The starting design is a helical minibinder of 72 residues, set against a bacterial DUF4242 domain-containing protein.

Target sequence: MPRYVVERDLPDAGKLSSSDLQGISQKSCDVLEQLGPKVQWVESYVTDDKVYCVYISPDETLIRKHAELGEFPVTSIKEVKTIIDPTTAE

Starting binder sequence: SFERRFEAAFDEVVDTGSMSRLLSFFDSLAKSGIDAGGLRGWALMAASAKPSPEARKRRRKRYLKMLKALAQ

Co-folded model of the target and the binder:
Amino acid sequence: MPRYVVERDLPDAGKLSSSDLQGISQKSCDVLEQLGPKVQWVESYVTDDKVYCVYISPDETLIRKHAELGEFPVTSIKEVKTIIDPTTAE
Amino acid sequence: SFERRFEAAFDEVVDTGSMSRLLSFFDSLAKSGIDAGGLRGWALMAASAKPSPEARKRRRKRYLKMLKALAQ
């Protein structure tokens, strides 16, 4: 099943408190439950002014629906073609 | 007013991306003893999503209703 990286522009994302992030995460989980088991949230990376979210989904449409229902910004959605790590050098 | 402060702060995030007034609004709630819980993060994300004019009005109204219930 395809993996996607979602880029979200969020000014001052690095200033979000742990309570903010907990609430945002709970809303994401609630929306995913509404969408069903085909879309899975893997993890997200929060930087100073952006959030990069990783999903497993059959297509981009469910990821956009998740963002619409959760009211999350979407700057870009990119399908992961391959994953590399240090073992790839071996 | 409480309502106008929230609406102006929310719209500033939508229009400019600046979160400073909306963060200040929530800081003032916390100082007065009101725990916004997850509403702060939700409102920041929802405004940053740059909603259409119609969606902005709908989101603003919904978050304001929740905030009023907390403030009583």
């Amino acid at each position: 099943m395809p993996r996607y990286v979602v880029e979200r522009d969020l000014p001052d994302a690095g200033k979000l408190s742990s309570s903010d992030l907990q609430g945002i995460s709970q809303k994401s989980c609630d929306v995913l439950e509404q969408l069903g088991p085909k879309v899975q949230w893997v993890e997200s990376y929060v930087t100073d002014d952006k959030v990069y979210c990783v999903y497993i989904s059959p297509d981009e449409t469910l990821i956009r629906k998740h963002a619409e229902l959760g009211e999350f910004p979407v700057t870009s959605i990119k399908e992961v073609k391959t994953i590399i790590d240090p073992t790839t050098a071996e | 007013s409480f309502e106008r402060r929230f609406e102006a702060a929310f719209d500033e995030v939508v229009d400019t991306g600046s979160m400073s007034r909306l963060l200040s609004f929530f800081d003032s709630l916390a100082k007065s003893g009101i725990d916004a819980g997850g509403l702060r993060g939700w409102a920041l994300m929802a405004a940053s999503a740059k909603p259409s004019p119609e969606a902005r009005k709908r989101r603003r109204k919904r978050y304001l209703k929740m905030l009023k219930a907390l403030a009583q």

All structures and outcomes here are in silico predictions, with binding judged from a modelled interface and never measured.

The binder's third helix makes most of the contact. Its M45 rests against target L10, I24, F72 and P73, with A46 on target E71 and A49 on target P73. Binder W42 lies along target G23, I24 and K27 and hydrogen-bonds to the G23 backbone, while binder R40 forms a salt bridge with target D20. From the fourth helix, R59 and R62 pair with target E71, and Y63 hydrogen-bonds to target K27 and E71. On the second helix, M19 touches target P11. Each candidate is built on the best design so far and compared with it, and every swap is in the binder.

M45->Y is strongly disfavored by the calculation. The methionine lies among the nonpolar side chains of target L10, I24, F72 and P73, and with tyrosine the model finds no reliable placement for the binder. A flexible chain can follow the shape of such a patch, whereas a rigid ring tipped with a hydroxyl probably cannot. M45 stays.

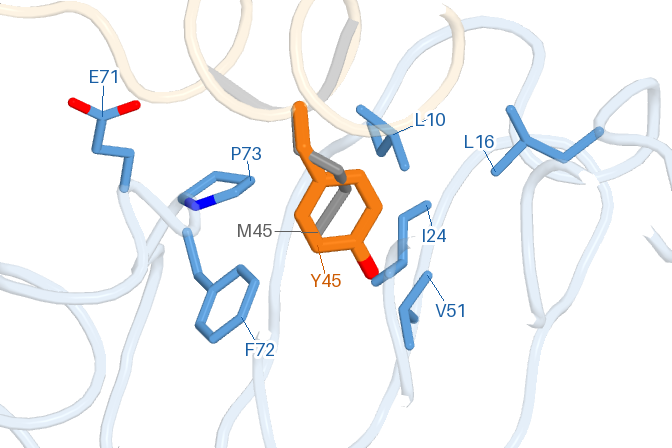
M45->Y near target L10, I24, F72 and P73, with the old side chain in gray, the new one in orange and target residues in blue. Here and below, any dashes link polar atoms that lie close in one sampled model; a bond that most other predictions lack is treated as absent in the text.

R59->A leaves predicted affinity about where it was. The arginine lies against target E71 and forms a salt bridge with it, while alanine hardly reaches that residue. The bridge seems to add little, perhaps because binder R62 also pairs with E71. The swap is not kept.

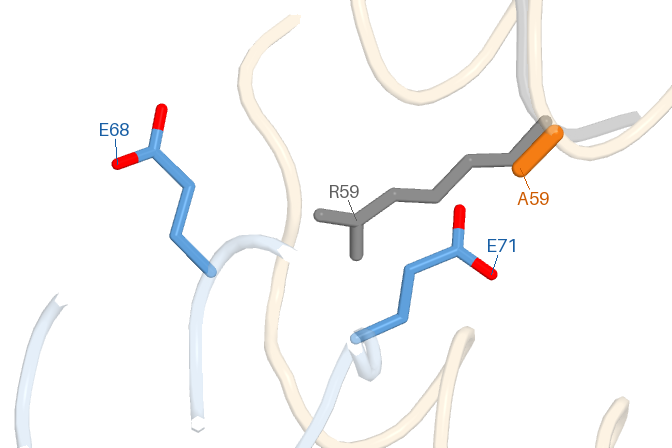
R59->A with target E68 and E71.

Y63->Q is predicted to impair binding. The tyrosine's hydrogen bonds to target K27 and E71 give way to a glancing contact with E71. Binder W42 also leaves target G23 and bonds to the backbone of target G70, while the backbones of binder G37 and G41 find target S19 and D20. These changes suggest that the ring helps keep the third helix in position. Y63 is retained.

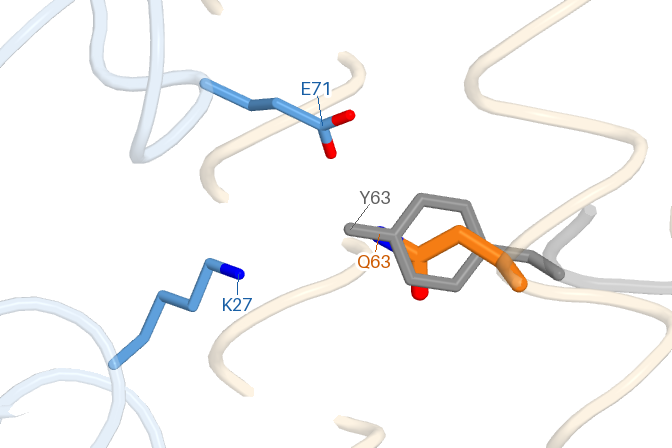
Y63->Q with target K27 and E71.

With G37->P + G41->S + M45->I, predicted affinity falls. In the loop before the third helix, proline gives up the glycine's faint contact with target S19. S41 presses on target D20, G23 and I24, where glycine only grazed D20 and I24, and I45 reaches the same nonpolar patch as methionine. The binder's M19 backbone gains a hydrogen bond to target D12, but W42 no longer lies against target G23. Serine may crowd the target helix, or branched isoleucine may fit less well; the candidate cannot separate these effects, and all three swaps are dropped.

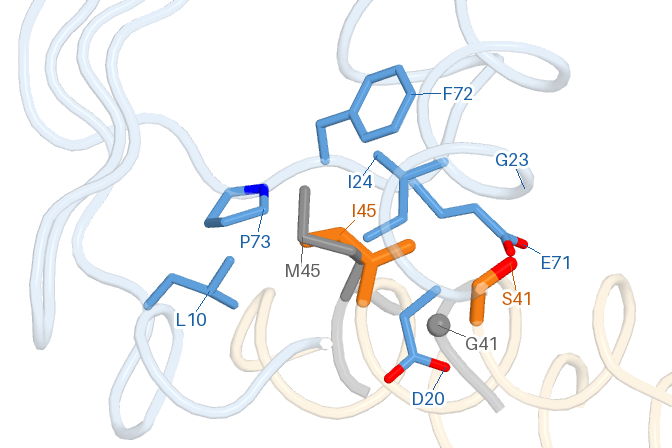
M45->I and G41->S with target L10, D20, G23, I24, F72 and P73.

G38->P is predicted to stabilize the complex. Both residues only brush target G23, so the contacts do not account for the gain. Position 38 begins the third helix, where proline is often well tolerated, and it may stiffen the backbone that presents R40 and W42. This becomes the best design so far.

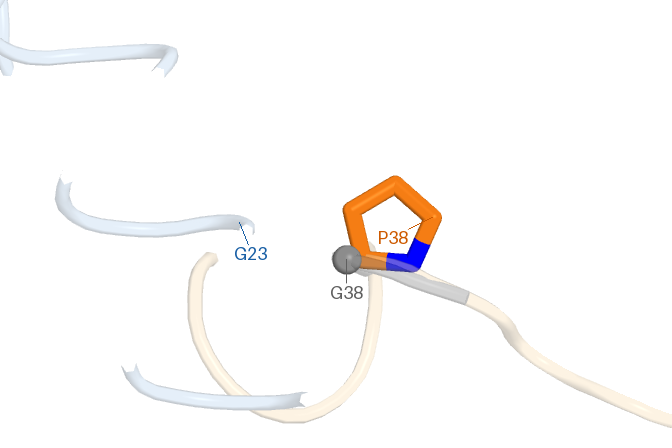
G38->P with target G23.

R40->M + R59->Q + R62->I gives a much poorer predicted binder. The swaps remove the salt bridges to target D20 and E71 together, and no dependable binding arrangement emerges. Since R59 could be replaced alone at little cost, suspicion falls on losing R40 or on leaving E71 with no positive partner, though neither is isolated here. The arginines remain.

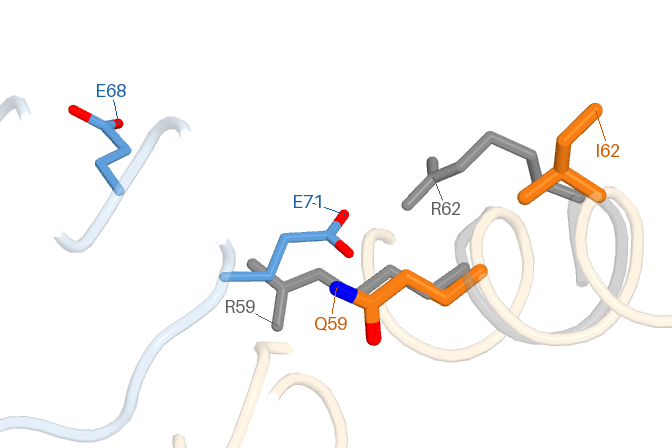
R59->Q and R62->I with target E68 and E71, the variant laid onto the earlier design's pose.

Predicted affinity drops sharply with A46->Q. The alanine sits directly against target E71, and with glutamine the binder has no well-defined position on the target. There is probably too little room between the third helix and this target loop for a long polar side chain. A46 is kept.

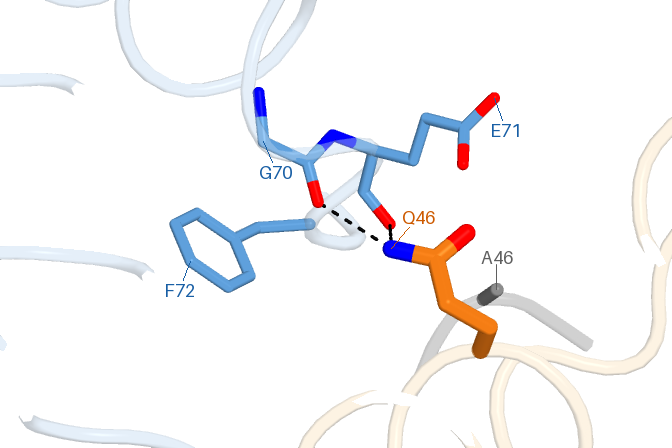
A46->Q with target G70, E71 and F72.

The calculation favors A55->V. Neither residue, on the fourth helix, makes a lasting contact with the target. Any benefit is presumably indirect, perhaps through packing within the binder. V55 joins P38 in the best design so far.

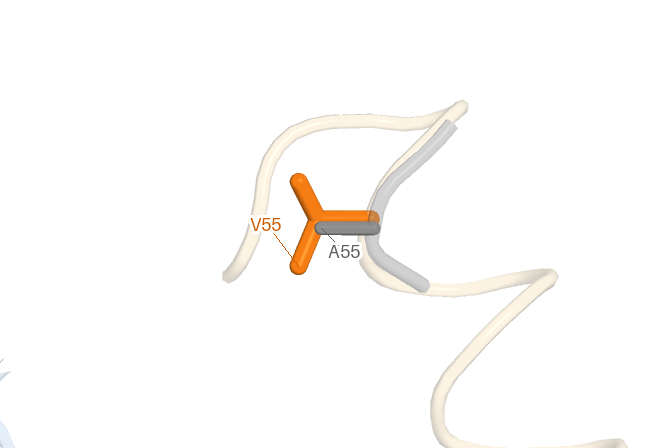
A55->V, with no target residue close enough to be drawn.

W42->E is predicted to destabilize the complex severely. Tryptophan covers target G23 and K27 and hydrogen-bonds to the G23 backbone, whereas glutamate keeps only the contact with K27. Binder L44 also loses target L16, and binder Y63 loses its bond to K27. Glycine leaves an open spot on the target helix that suits a broad ring, and a negative charge near the lysine is evidently no substitute. The tryptophan stays.

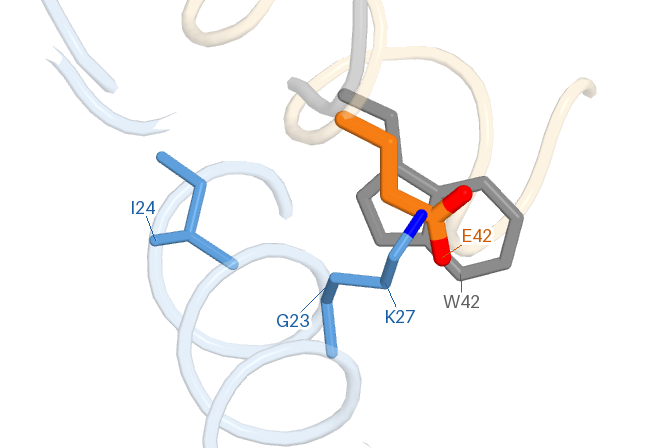
W42->E with target G23, I24 and K27.

M45->H makes a far poorer predicted binder. Methionine here contacts target L10, I24 and F72, while the histidine candidate cannot be placed with confidence. As with tyrosine, the likely trouble is a stiff ring with polar atoms in a nonpolar site. The swap is discarded.

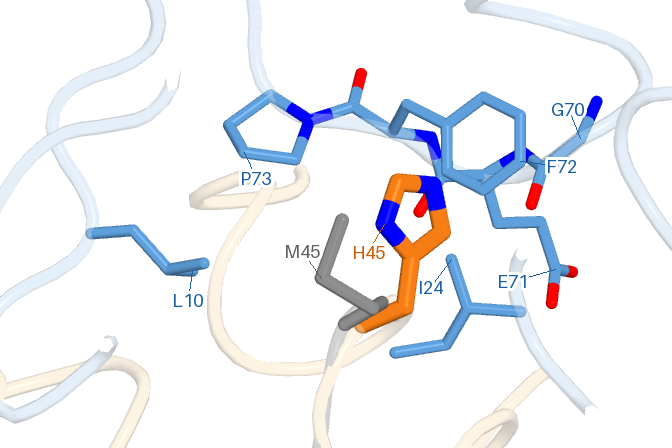
M45->H with target L10, I24, F72 and P73, the variant laid onto the earlier design's pose.

Predicted affinity rises with M19->A. In the best design so far, this second-helix methionine lies against target L10, D12 and L16, with a backbone hydrogen bond to D12. Alanine rests on target P11 and D12. Around it, binder L23 gains contact with target D12, W42 with I24, and L44 with L10. Other contacts lapse: binder R40's packing on target D20, A46's on E71, and Y63's bond to K27. The smaller side chain may let the binder settle closer to the target loop. A19 is carried forward.

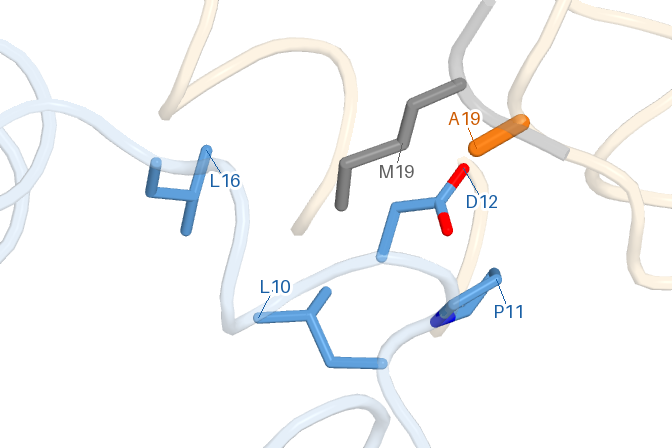
M19->A with target L10, P11, D12 and L16.

Y63->Q, now on the design carrying P38, V55 and A19, is disfavored by the calculation. This time the tyrosine only skims target K27 and E71, and glutamine skims E71 alone. So small a change does not explain the result, and it suggests that hydrogen bonding was not the whole story earlier. The ring may matter for the binder's own packing, and it is retained.

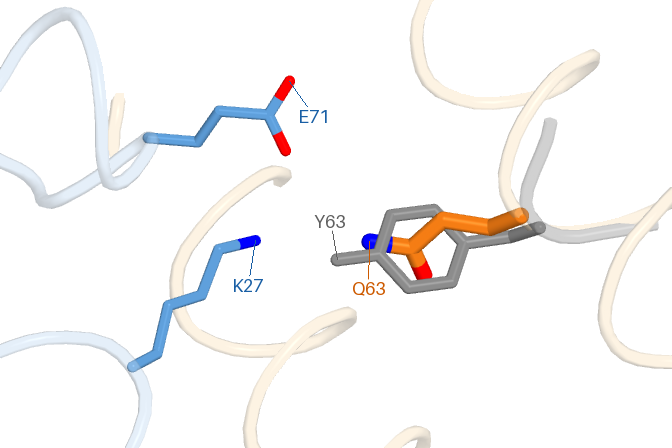
Y63->Q with target K27 and E71.

R40->W is predicted to impair binding greatly. Arginine pairs with target D20 and hydrogen-bonds to the backbone of target K15. Tryptophan lies on target L16 and hydrogen-bonds to D20, but has no charge to offer. Binder Y63 gains a bond to target E71, while binder L23, L44 and S48 lose their contacts with target K15, L16 and L10, respectively. This spot appears to need a slender, positive side chain that can reach both the acid and the backbone. R40 stays.

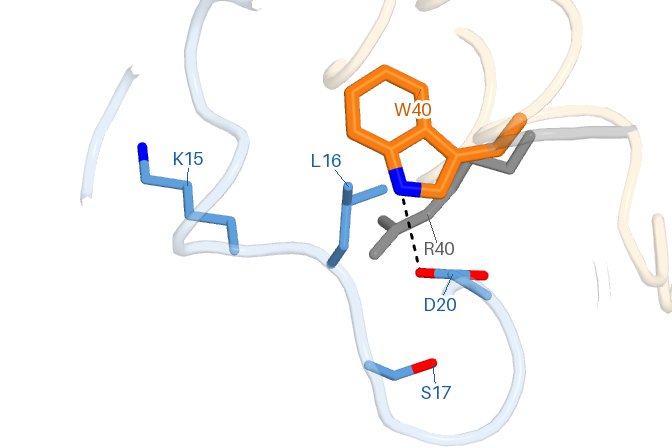
R40->W with target K15, L16, S17 and D20.

R60->K + M66->Q + L70->A yields a better predicted binder. All three positions are on the fourth helix, and none holds a steady contact with the target before or after. The swaps keep a positive charge and trim hydrophobic side chains, which might suit the binder's fold, but the interface offers no explanation and no single swap can be credited. All three enter the best design so far.

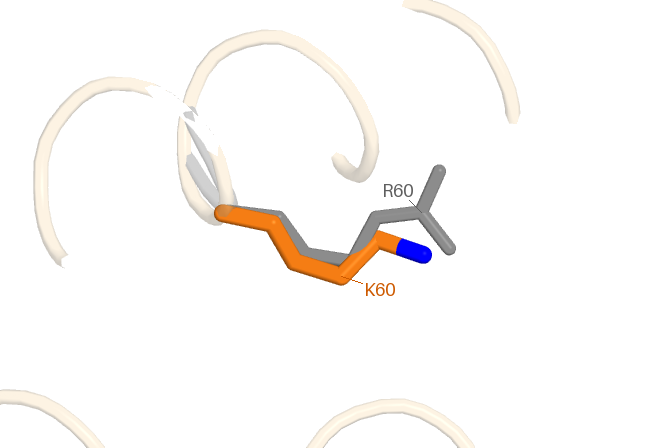
R60->K, with no target residue close enough to be drawn.

With A19->F, predicted affinity falls steeply. Alanine touches target P11 and D12, while phenylalanine lies on L10 and P11. Binder L23 comes away from target D12 and K15, and R40 loses its bond to the K15 backbone. New contacts from binder A46 to target E71 and from Y63 to K27 do not compensate. Alanine has now outdone both methionine and phenylalanine, suggesting that bulk here props the second helix away from the target. A19 remains.

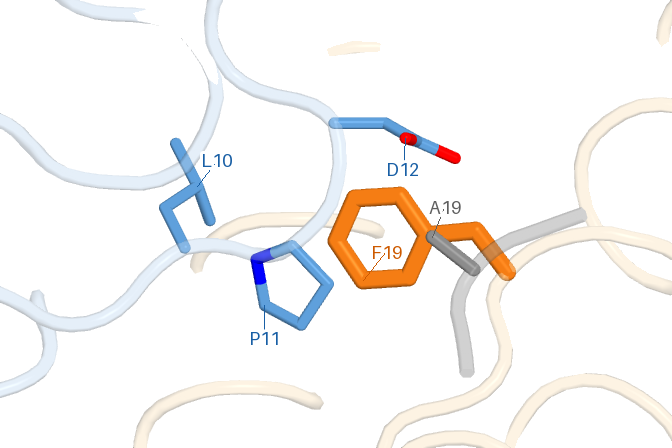
A19->F with target L10, P11 and D12.

R62->N makes little difference to predicted binding. The salt bridge to target E71 disappears, and asparagine has no regular contact with the target. Binder A46 gains packing and a backbone-to-backbone hydrogen bond with E71, and Y63 also bonds to it, while R40 loses its bond to the target K15 backbone. Like the bridge from R59, this one seems individually dispensable. The best design so far is unchanged.

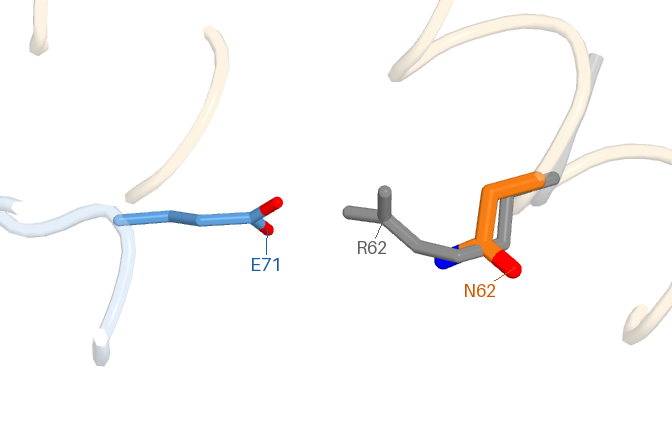
R62->N with target E71.

The calculation is essentially indifferent to R62->K. Lysine preserves the salt bridge with target E71. Binder A46 again gains packing and a backbone hydrogen bond with E71, and Y63 bonds to target K27. With arginine, asparagine and lysine faring alike, position 62 looks tolerant of different polar side chains. R62 is left in place.

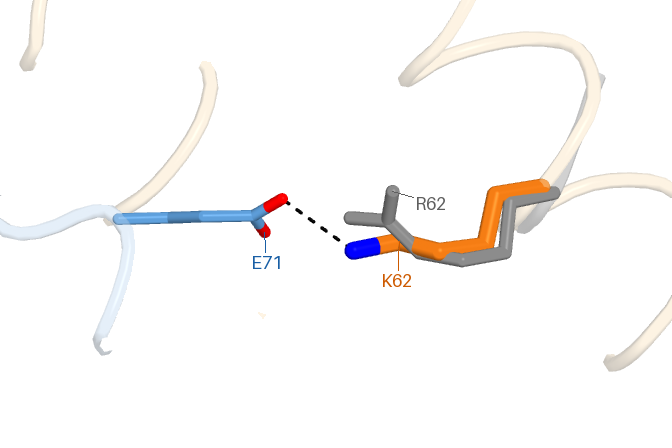
R62->K with target E71.

R40->Y + L44->E + S48->F is heavily disfavored by the calculation. Before the swaps, R40 holds target D20 and the K15 backbone, L44 covers target L10 and L16, and S48 sits against target L10 and P73. Afterwards the model settles on no trustworthy complex. Losing the arginine, putting an acid against leucines and enlarging a small interface residue could each do harm, and their shares are unknown. None is kept.

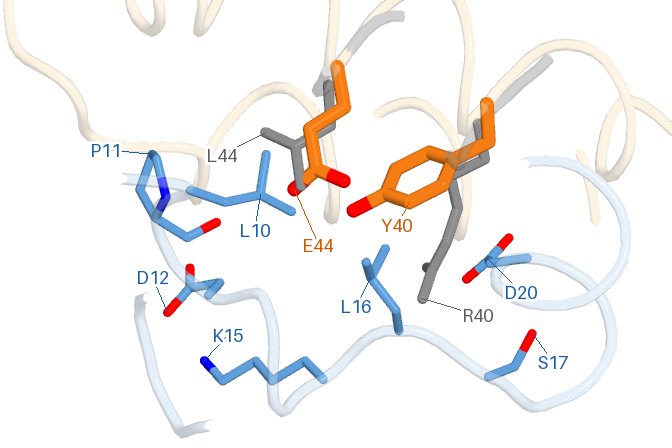
R40->Y and L44->E with target L10, K15, L16 and D20, the variant laid onto the earlier design's pose.

The best design overall carries M19->A + G38->P + A55->V + R60->K + M66->Q + L70->A. It is a far better predicted binder than the starting design, and its interface is modelled with confidence.

Final binder sequence: SFERRFEAAFDEVVDTGSASRLLSFFDSLAKSGIDAGPLRGWALMAASAKPSPEVRKRRKKRYLKQLKAAAQ

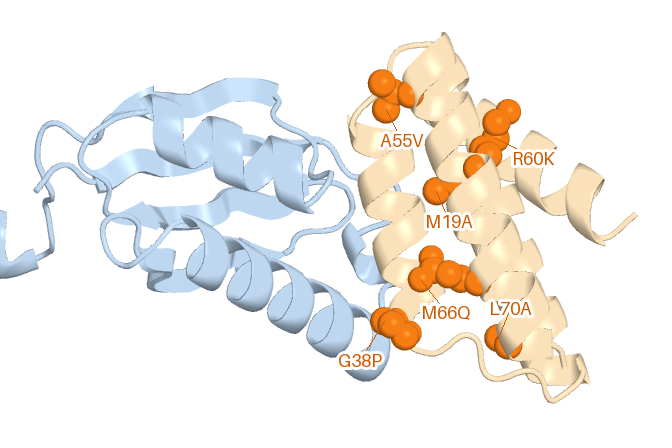
The final complex, with the target in pale blue, the binder in pale orange and side chains that differ from the start as orange spheres.

Against this target, the predictions favor an interface carried by the binder's third helix. They favor arginine at 40 for target D20 and the K15 backbone, tryptophan at 42 over target G23, I24 and K27, and flexible, nonpolar methionine at 45 against target L10, I24, F72 and P73. Binder L44, S48 and A49 extend the coverage of target L10, L16 and P73, though none was tested alone. Small side chains are preferred at binder 19, beside target P11 and D12, and at 46, next to target E71. Tyrosine is preferred to glutamine at 63, and either salt bridge from 59 or 62 to E71 can be spared on its own.

Proline at 38, valine at 55 and the combined swaps at 60, 66 and 70 are also favored, with little or no direct contact. The predictions argue against bulk at 19 or 46, polar rings at 45, an acid in place of W42, and giving up the positive charge at 40.